Scientist: The target is a bacterial Fido domain-containing protein, and the binder is a nanobody.

Target sequence: MIKNITVREIEYIAEKLAQEFFLINEYVADISSRPADVLEHCLSEAFQAIEKKFIYPDLLSRAGIFFYLMIKKSPFECCNKRIAVTTLLAFLFANNKWLMVDPRKLLRFSRWVGDSLPEFKEEVVMATEKFLRKHTVNLEG

Starting nanobody: QVQLQESGGGLVQPGGSLRLSCAASGSAIGLYYVGWYRQPPGKQREWVATIAASGETEYADSVKGRFAISRDNAKNTVYLQMNDLKPEDTAVYYCNAEEADDESWGQGTQVTVSS

Computed backbone of the complex, before any changes:
Amino acid sequence: MIKNITVREIEYIAEKLAQEFFLINEYVADISSRPADVLEHCLSEAFQAIEKKFIYPDLLSRAGIFFYLMIKKSPFECCNKRIAVTTLLAFLFANNKWLMVDPRKLLRFSRWVGDSLPEFKEEVVMATEKFLRKHTVNLEG
Amino acid sequence: QVQLQESGGGLVQPGGSLRLSCAASGSAIGLYYVGWYRQPPGKQREWVATIAASGETEYADSVKGRFAISRDNAKNTVYLQMNDLKPEDTAVYYCNAEEADDESWGQGTQVTVSS
């Protein structure tokens, strides 16, 4: 059974990233601040079930749409790509998976998702799932 | 996998203009970072211009103000408008399309700027 990441867990991650940015004297907008409902809608779409079947039934398909939505819907005031990457890793880790890829490549991939036009959503989500399948490993020994 | 075909090269006098086309097939060009590169005679391939998937453009210093990259997603084509051409612009021009993990190159089109 897939353990879905929660709104509270994502908010915790955003709060910790805000603390990190404050300590290194970067842009000081409240990173954890967010408009109502946007984050909740990202999760409701990614974890949607119809007739008791998930629309995205396996871990990596669900992670792919989740990552896409977190970037494109931008539920926080800033740093949504970093929040999306960190929460993606947390989501995979909670399900005994890890993304074995150069961090620079992962950030470039997140930038590409962000740069994509909305009309190519299906193509970008499919490419995201393909990327995750290529680079995800099991944590068990 | 996207396939790329350049066209529009040729012989032109200094000060002249050409428009190169990079026609894509097999995938939508709007998914890609698309770049123009050139290889002058006896030199290494060098970057000229890029259009991001978002539409944002970037240029090498040597061509700023003279060259303009553009994209027409409906025609699945990226263009390089080259104005005020100089003999040092003589090169084979290559189109490159890159998404996250994948890269494709065209075959190249010759541009010759000569009196």

What is the site like?

Colleague: It is mostly helical, with target aromatics F109, W112, F120 and F131, basic K105, R108 and K134, and acidic D115 and E123. Numbering runs sequentially along each chain, without an antibody scheme. Every structure and outcome here is computed, and none comes from an assay.

Scientist: Does editing the nanobody with Y33W in CDR1 and A100P in CDR3 favour binding or disfavour it?

Colleague: It favours predicted binding. Like the tyrosine, W33 lies against target W112 and hydrogen-bonds to D115, but its packing shifts from D115 to R108. P100 keeps alanine's place against target F109 and W112, while binder E99 loses touch with W112. A broader ring or a stiffer loop may help, though neither edit is isolated. Both enter the parent sequence, on which subsequent edits are made.

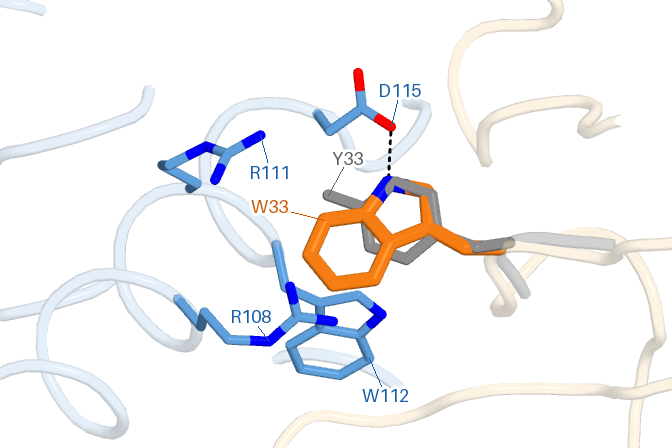
Y33W beside target R108, R111, W112 and D115, with the old side chain gray, the new one orange and target residues blue. Each close-up shows one of several predicted models, with close polar atoms joined by dashes; the text goes by what most predictions agree on, which may be fewer bonds.

Scientist: True or false: P100M would cost the binder some of its binding.

Colleague: True, the predicted loss is large. Proline rests on target F109 and W112, whereas the methionine variant cannot be placed reliably. Perhaps the ring helps shape CDR3. The parent sequence stays.

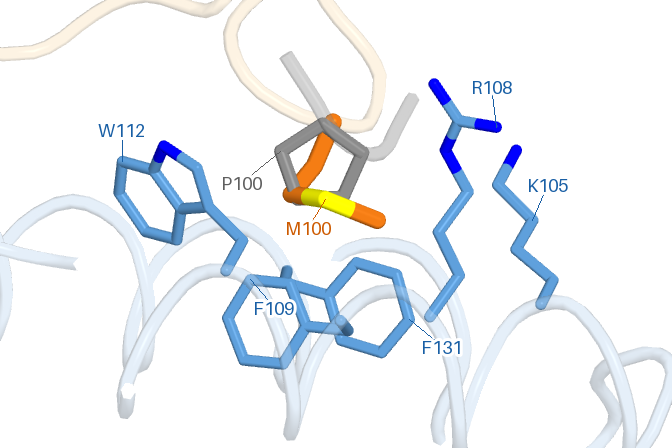
P100M with target K105, R108, F109, W112 and F131.

Scientist: Should G30N in CDR1 with S54D in CDR2 be avoided?

Colleague: Yes, modelled binding drops sharply. In the parent sequence, G30 grazes target F120 and S54 lies against target D115; the variant has no dependable arrangement. Aspartate might repel D115, or CDR1 might need glycine's backbone freedom.

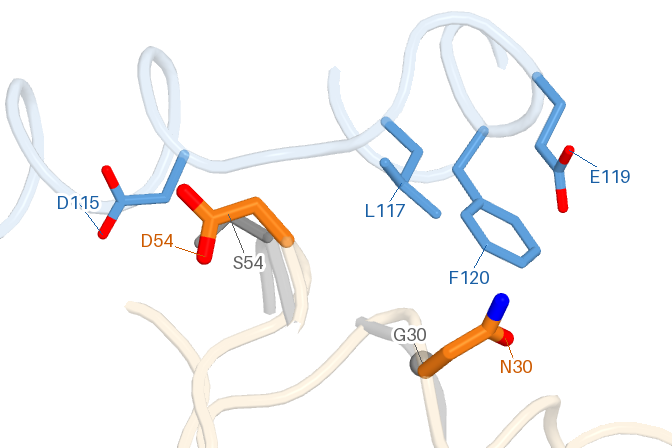
S54D and G30N with target D115, L117, E119 and F120.

Scientist: Is P100I with D101G a gain-of-affinity pair?

Colleague: No, it greatly reduces predicted affinity. Isoleucine keeps target F109 but trades W112 for F131. Binder D101 forms salt bridges with target K105 and K134, leans on F131 and hydrogen-bonds to H135, while glycine holds no lasting contact. Losing that acid plausibly hurts, though isoleucine may contribute.

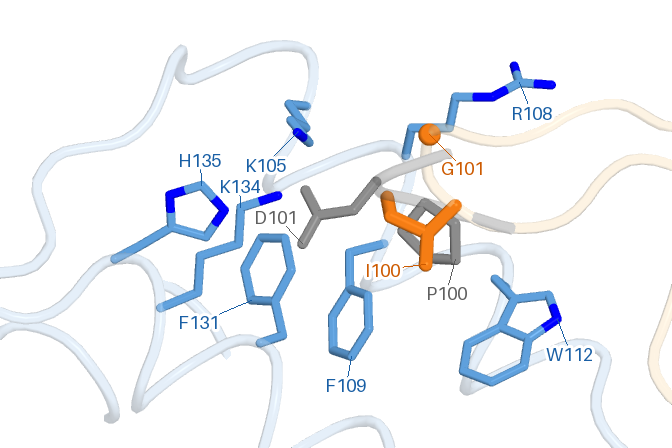
P100I and D101G among target residues including K105, F109, W112, F131 and K134.

Scientist: Does A53F in CDR2 with D101A favour binding or disfavour it?

Colleague: It strongly disfavours it in the prediction, and no trustworthy complex emerges. Alanine cannot pair with the target's lysines as D101 does, and phenylalanine adds a rigid ring where A53 meets target D115. Either could be responsible.

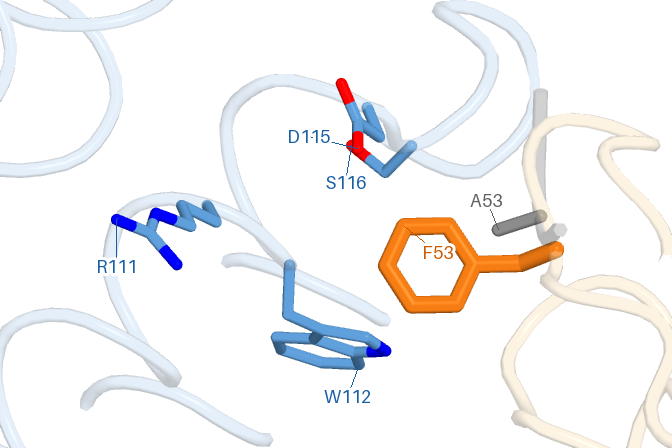
A53F with target R111, W112, D115 and S116.

Scientist: True or false: L31W in CDR1 with E98Q in CDR3 would cost some binding.

Colleague: False; predicted binding is about the same. L31 nestles against target F120 and E123, with a backbone hydrogen bond to W112. Tryptophan loses that bond but adds packing against W112 and A127. Q98 gives up the salt bridge to target R108, and binder D101 loses its bridge to K134. Extra packing may offset the polar losses. Neither edit is kept.

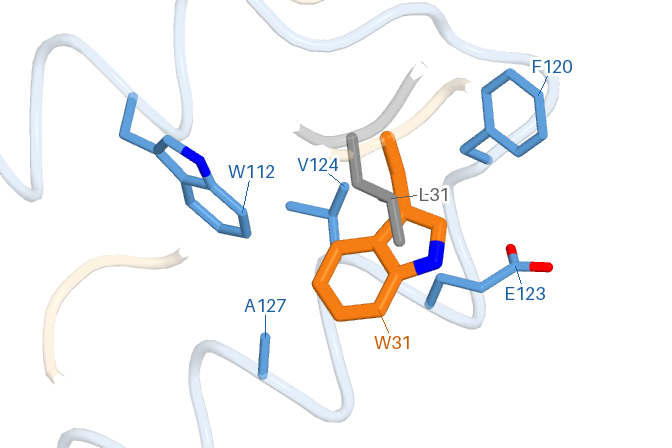
L31W with target W112, F120, E123, V124 and A127.

Scientist: Should L31K be avoided?

Colleague: Yes, computed binding drops. Lysine still touches target F120 but loses leucine's contact with E123 and the backbone bond to W112. Binder D101 also loses its bridge to target K134. No salt bridge to E123 appears, so the charge probably goes uncompensated beside an aromatic surface.

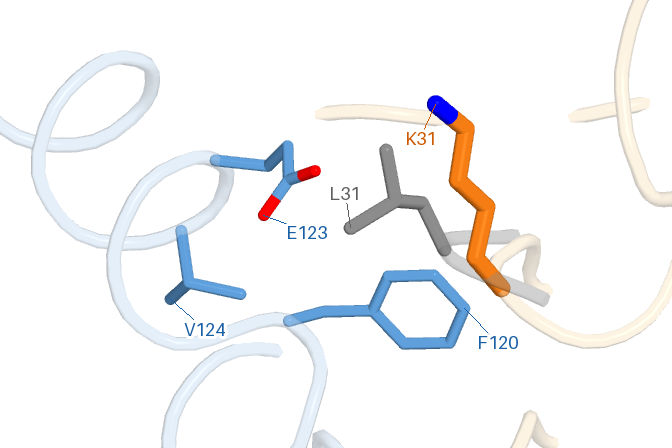
L31K with target F120, E123 and V124.

Scientist: Do S54R and P100Y bring a gain in affinity?

Colleague: No, expected affinity is essentially unchanged. R54 still lies against target D115 but approaches the like charge of target K72. Y100 keeps proline's aromatic partners and adds target F131 and a backbone hydrogen bond to R108, while binder D101 loses F131 and H135. Gains and losses may cancel, so proline is apparently not the only workable residue here. The parent sequence stands.

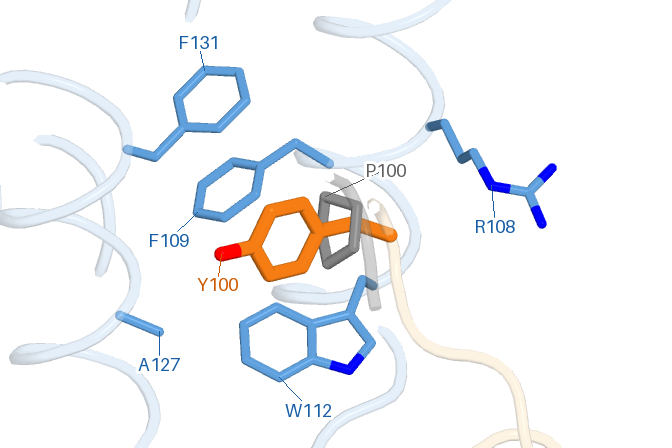
P100Y with target R108, F109, W112, A127 and F131.

Scientist: Does L31M with P100V favour binding or disfavour it?

Colleague: It disfavours modelled binding. Methionine retains leucine's contacts and adds packing against target W112. Valine keeps target F109 but leaves W112 for K105 and F131. A beta-branched residue may suit this loop less well than proline, but the pair doesn't separate the effects.

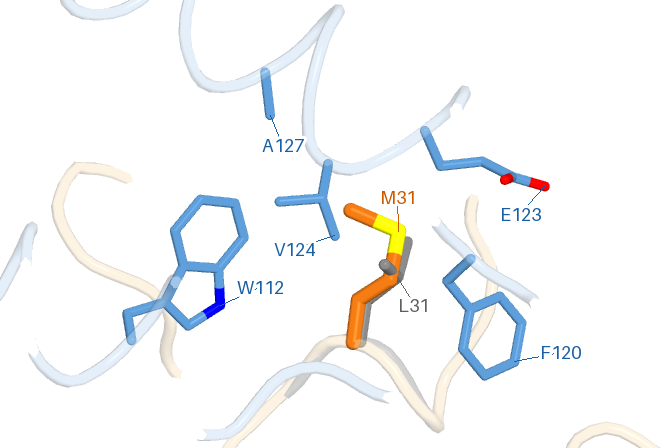
L31M with target W112, F120, E123, V124 and A127.

Scientist: True or false: S54N would cost some binding.

Colleague: False; binding is predicted to hold. Asparagine sits against target D115 as serine does, and a hydrogen bond appears between their backbones. That brings no clear benefit, so S54 stays.

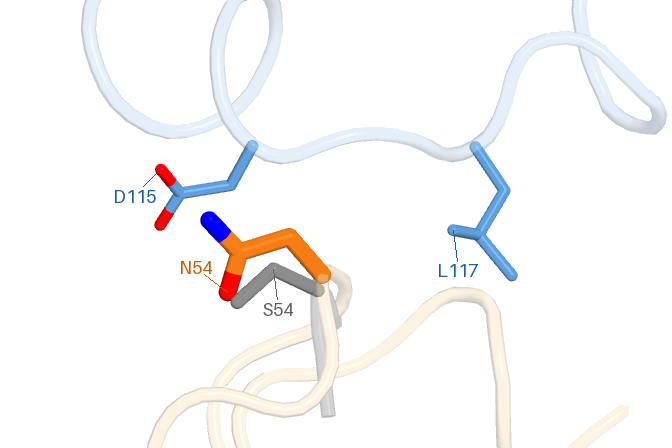
S54N with target D115 and L117.

Scientist: Should D101E be avoided?

Colleague: No, it boosts predicted binding. Glutamate preserves the salt bridges to target K105 and K134 and the contact with F131, though packing against K134 and the hydrogen bond to H135 go. Binder E99 regains target W112. The longer side chain may reach the lysines with less loop strain. E101 joins the parent sequence.

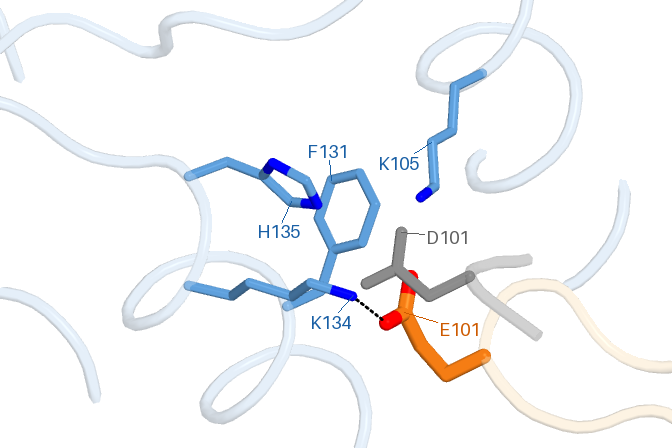
D101E with target K105, F131, K134 and H135.

Scientist: Is A28T in CDR1 with A53G a gain-of-affinity pair?

Colleague: No, computed affinity hardly moves. Threonine meets target F120 as alanine does. Glycine only brushes target D115 and L117, where A53 rests against D115, suggesting that methyl contact matters little. Neither is carried forward.

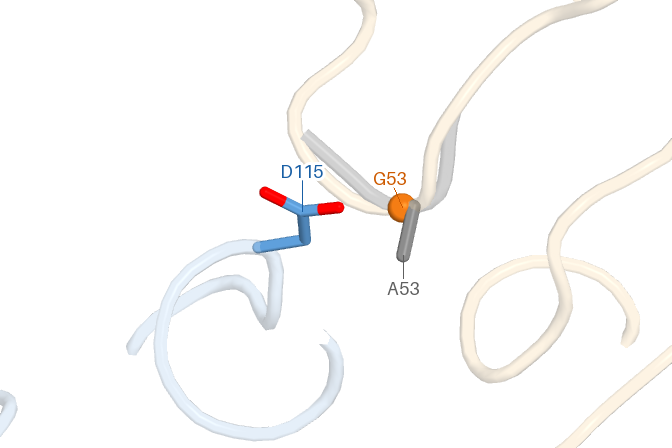
A53G beside target D115.

Scientist: Does A52I in CDR2 with P100V favour binding or disfavour it?

Colleague: It disfavours predicted binding. Binder residue 52 only skims target D115 either way, and valine here keeps proline's contacts with target F109 and W112. Binder E98 loses packing against target R108, but the contacts explain little. Valine recurs in a weaker variant, though never alone.

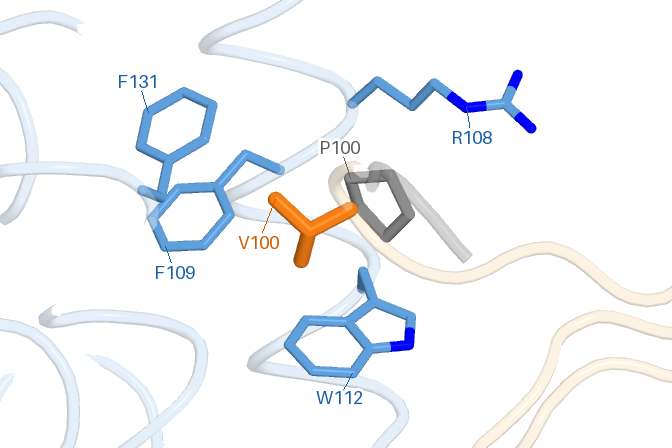
P100V with target R108, F109, W112 and F131.

Scientist: True or false: L31H with A52H would cost some binding.

Colleague: False; modelled binding is retained. H31 lies against target W112, F120 and E123 without leucine's backbone bond, while H52 turns a faint touch on target D115 into a hydrogen bond. Among other shifts, binder E56 nears the like charge of D115. These changes seem to balance, and the parent sequence is unchanged.

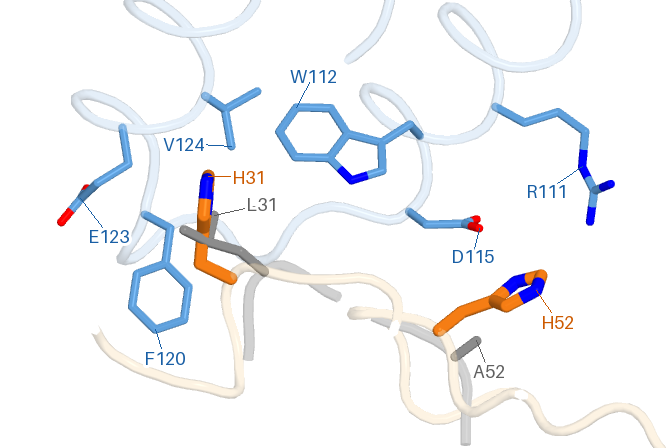
L31H and A52H with target R111, W112, D115, F120, E123 and V124.

Scientist: Should L31M with S54P be avoided?

Colleague: Yes, expected binding falls. Methionine again preserves leucine's contacts and adds packing against target W112. In this parent sequence, S54 has a backbone-to-backbone hydrogen bond with target D115. Proline loses it, and binder A53 loses its D115 contact too. Proline's missing amide hydrogen could explain that, although methionine isn't cleared.

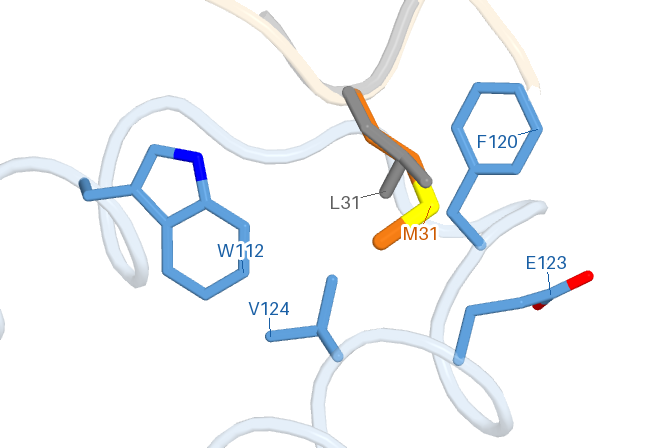
L31M with target W112, F120, E123 and V124.

Scientist: Is E58D in CDR2 a gain-of-affinity substitution?

Colleague: No, predicted affinity is much the same. Neither acid makes a persistent contact with the target, so shortening it probably matters little. E58 stays.

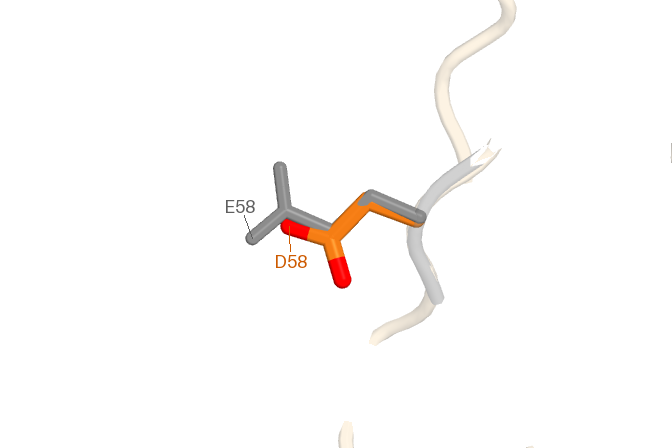
E58D, with no target residue close enough to draw.

Scientist: Does A53L with E99N in CDR3 favour binding or disfavour it?

Colleague: It favours computed binding. Leucine extends alanine's contact with target D115 to W112 and S116. N99 stays against target W112 and adds a backbone hydrogen bond to R108. Binder L31 gains packing against W112 and framework N73 against target F120, while binder S54 and E98 lose packing against D115 and R108, respectively. Fuller coverage of W112 may be the benefit, but neither edit can take sole credit. Both are kept.

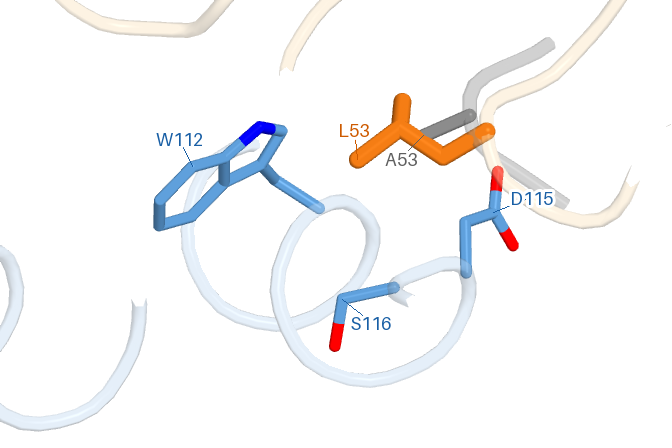
A53L with target W112, D115 and S116.

Scientist: Which design is best overall?

Colleague: The one carrying Y33W, A53L, E99N, A100P and D101E. Its predicted binding is far better than the start's, with moderate confidence in the interface.

Final nanobody: QVQLQESGGGLVQPGGSLRLSCAASGSAIGLYWVGWYRQPPGKQREWVATIALSGETEYADSVKGRFAISRDNAKNTVYLQMNDLKPEDTAVYYCNAENPEDESWGQGTQVTVSS

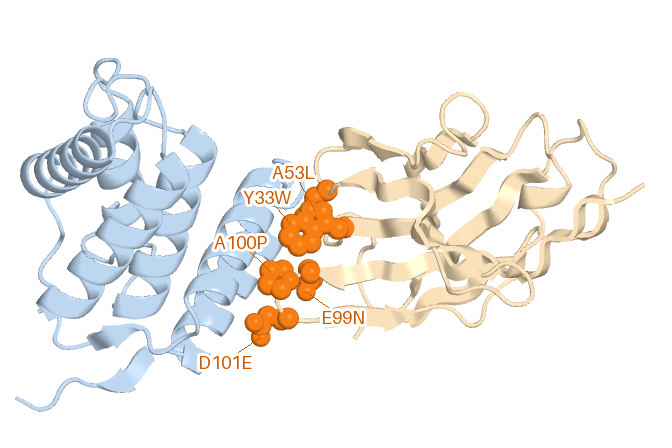
The whole final complex, with the target pale blue, the binder pale orange and side chains that differ from the start as orange spheres.

Scientist: So what does this target want from a binder?

Colleague: The predictions favour nonpolar side chains around target W112: binder L31, which also covers F120, W33, L53, and P100, which also covers F109. They favour an acid at binder position 101 to pair with target K105 and K134, with glutamate ahead of aspartate. Polar contacts complete the interface, with binder E98 and N99 engaging target R108, and binder W33 and the S54 backbone hydrogen-bonding to target D115.

They argue against lysine at binder position 31 and methionine at 100. With less certainty, because the edits come in pairs, they also discourage removing the acid at 101, valine or isoleucine at 100, and aspartate or proline at 54. Aromatic rings at 31 or 100 appear tolerated in the combinations seen, without a predicted gain.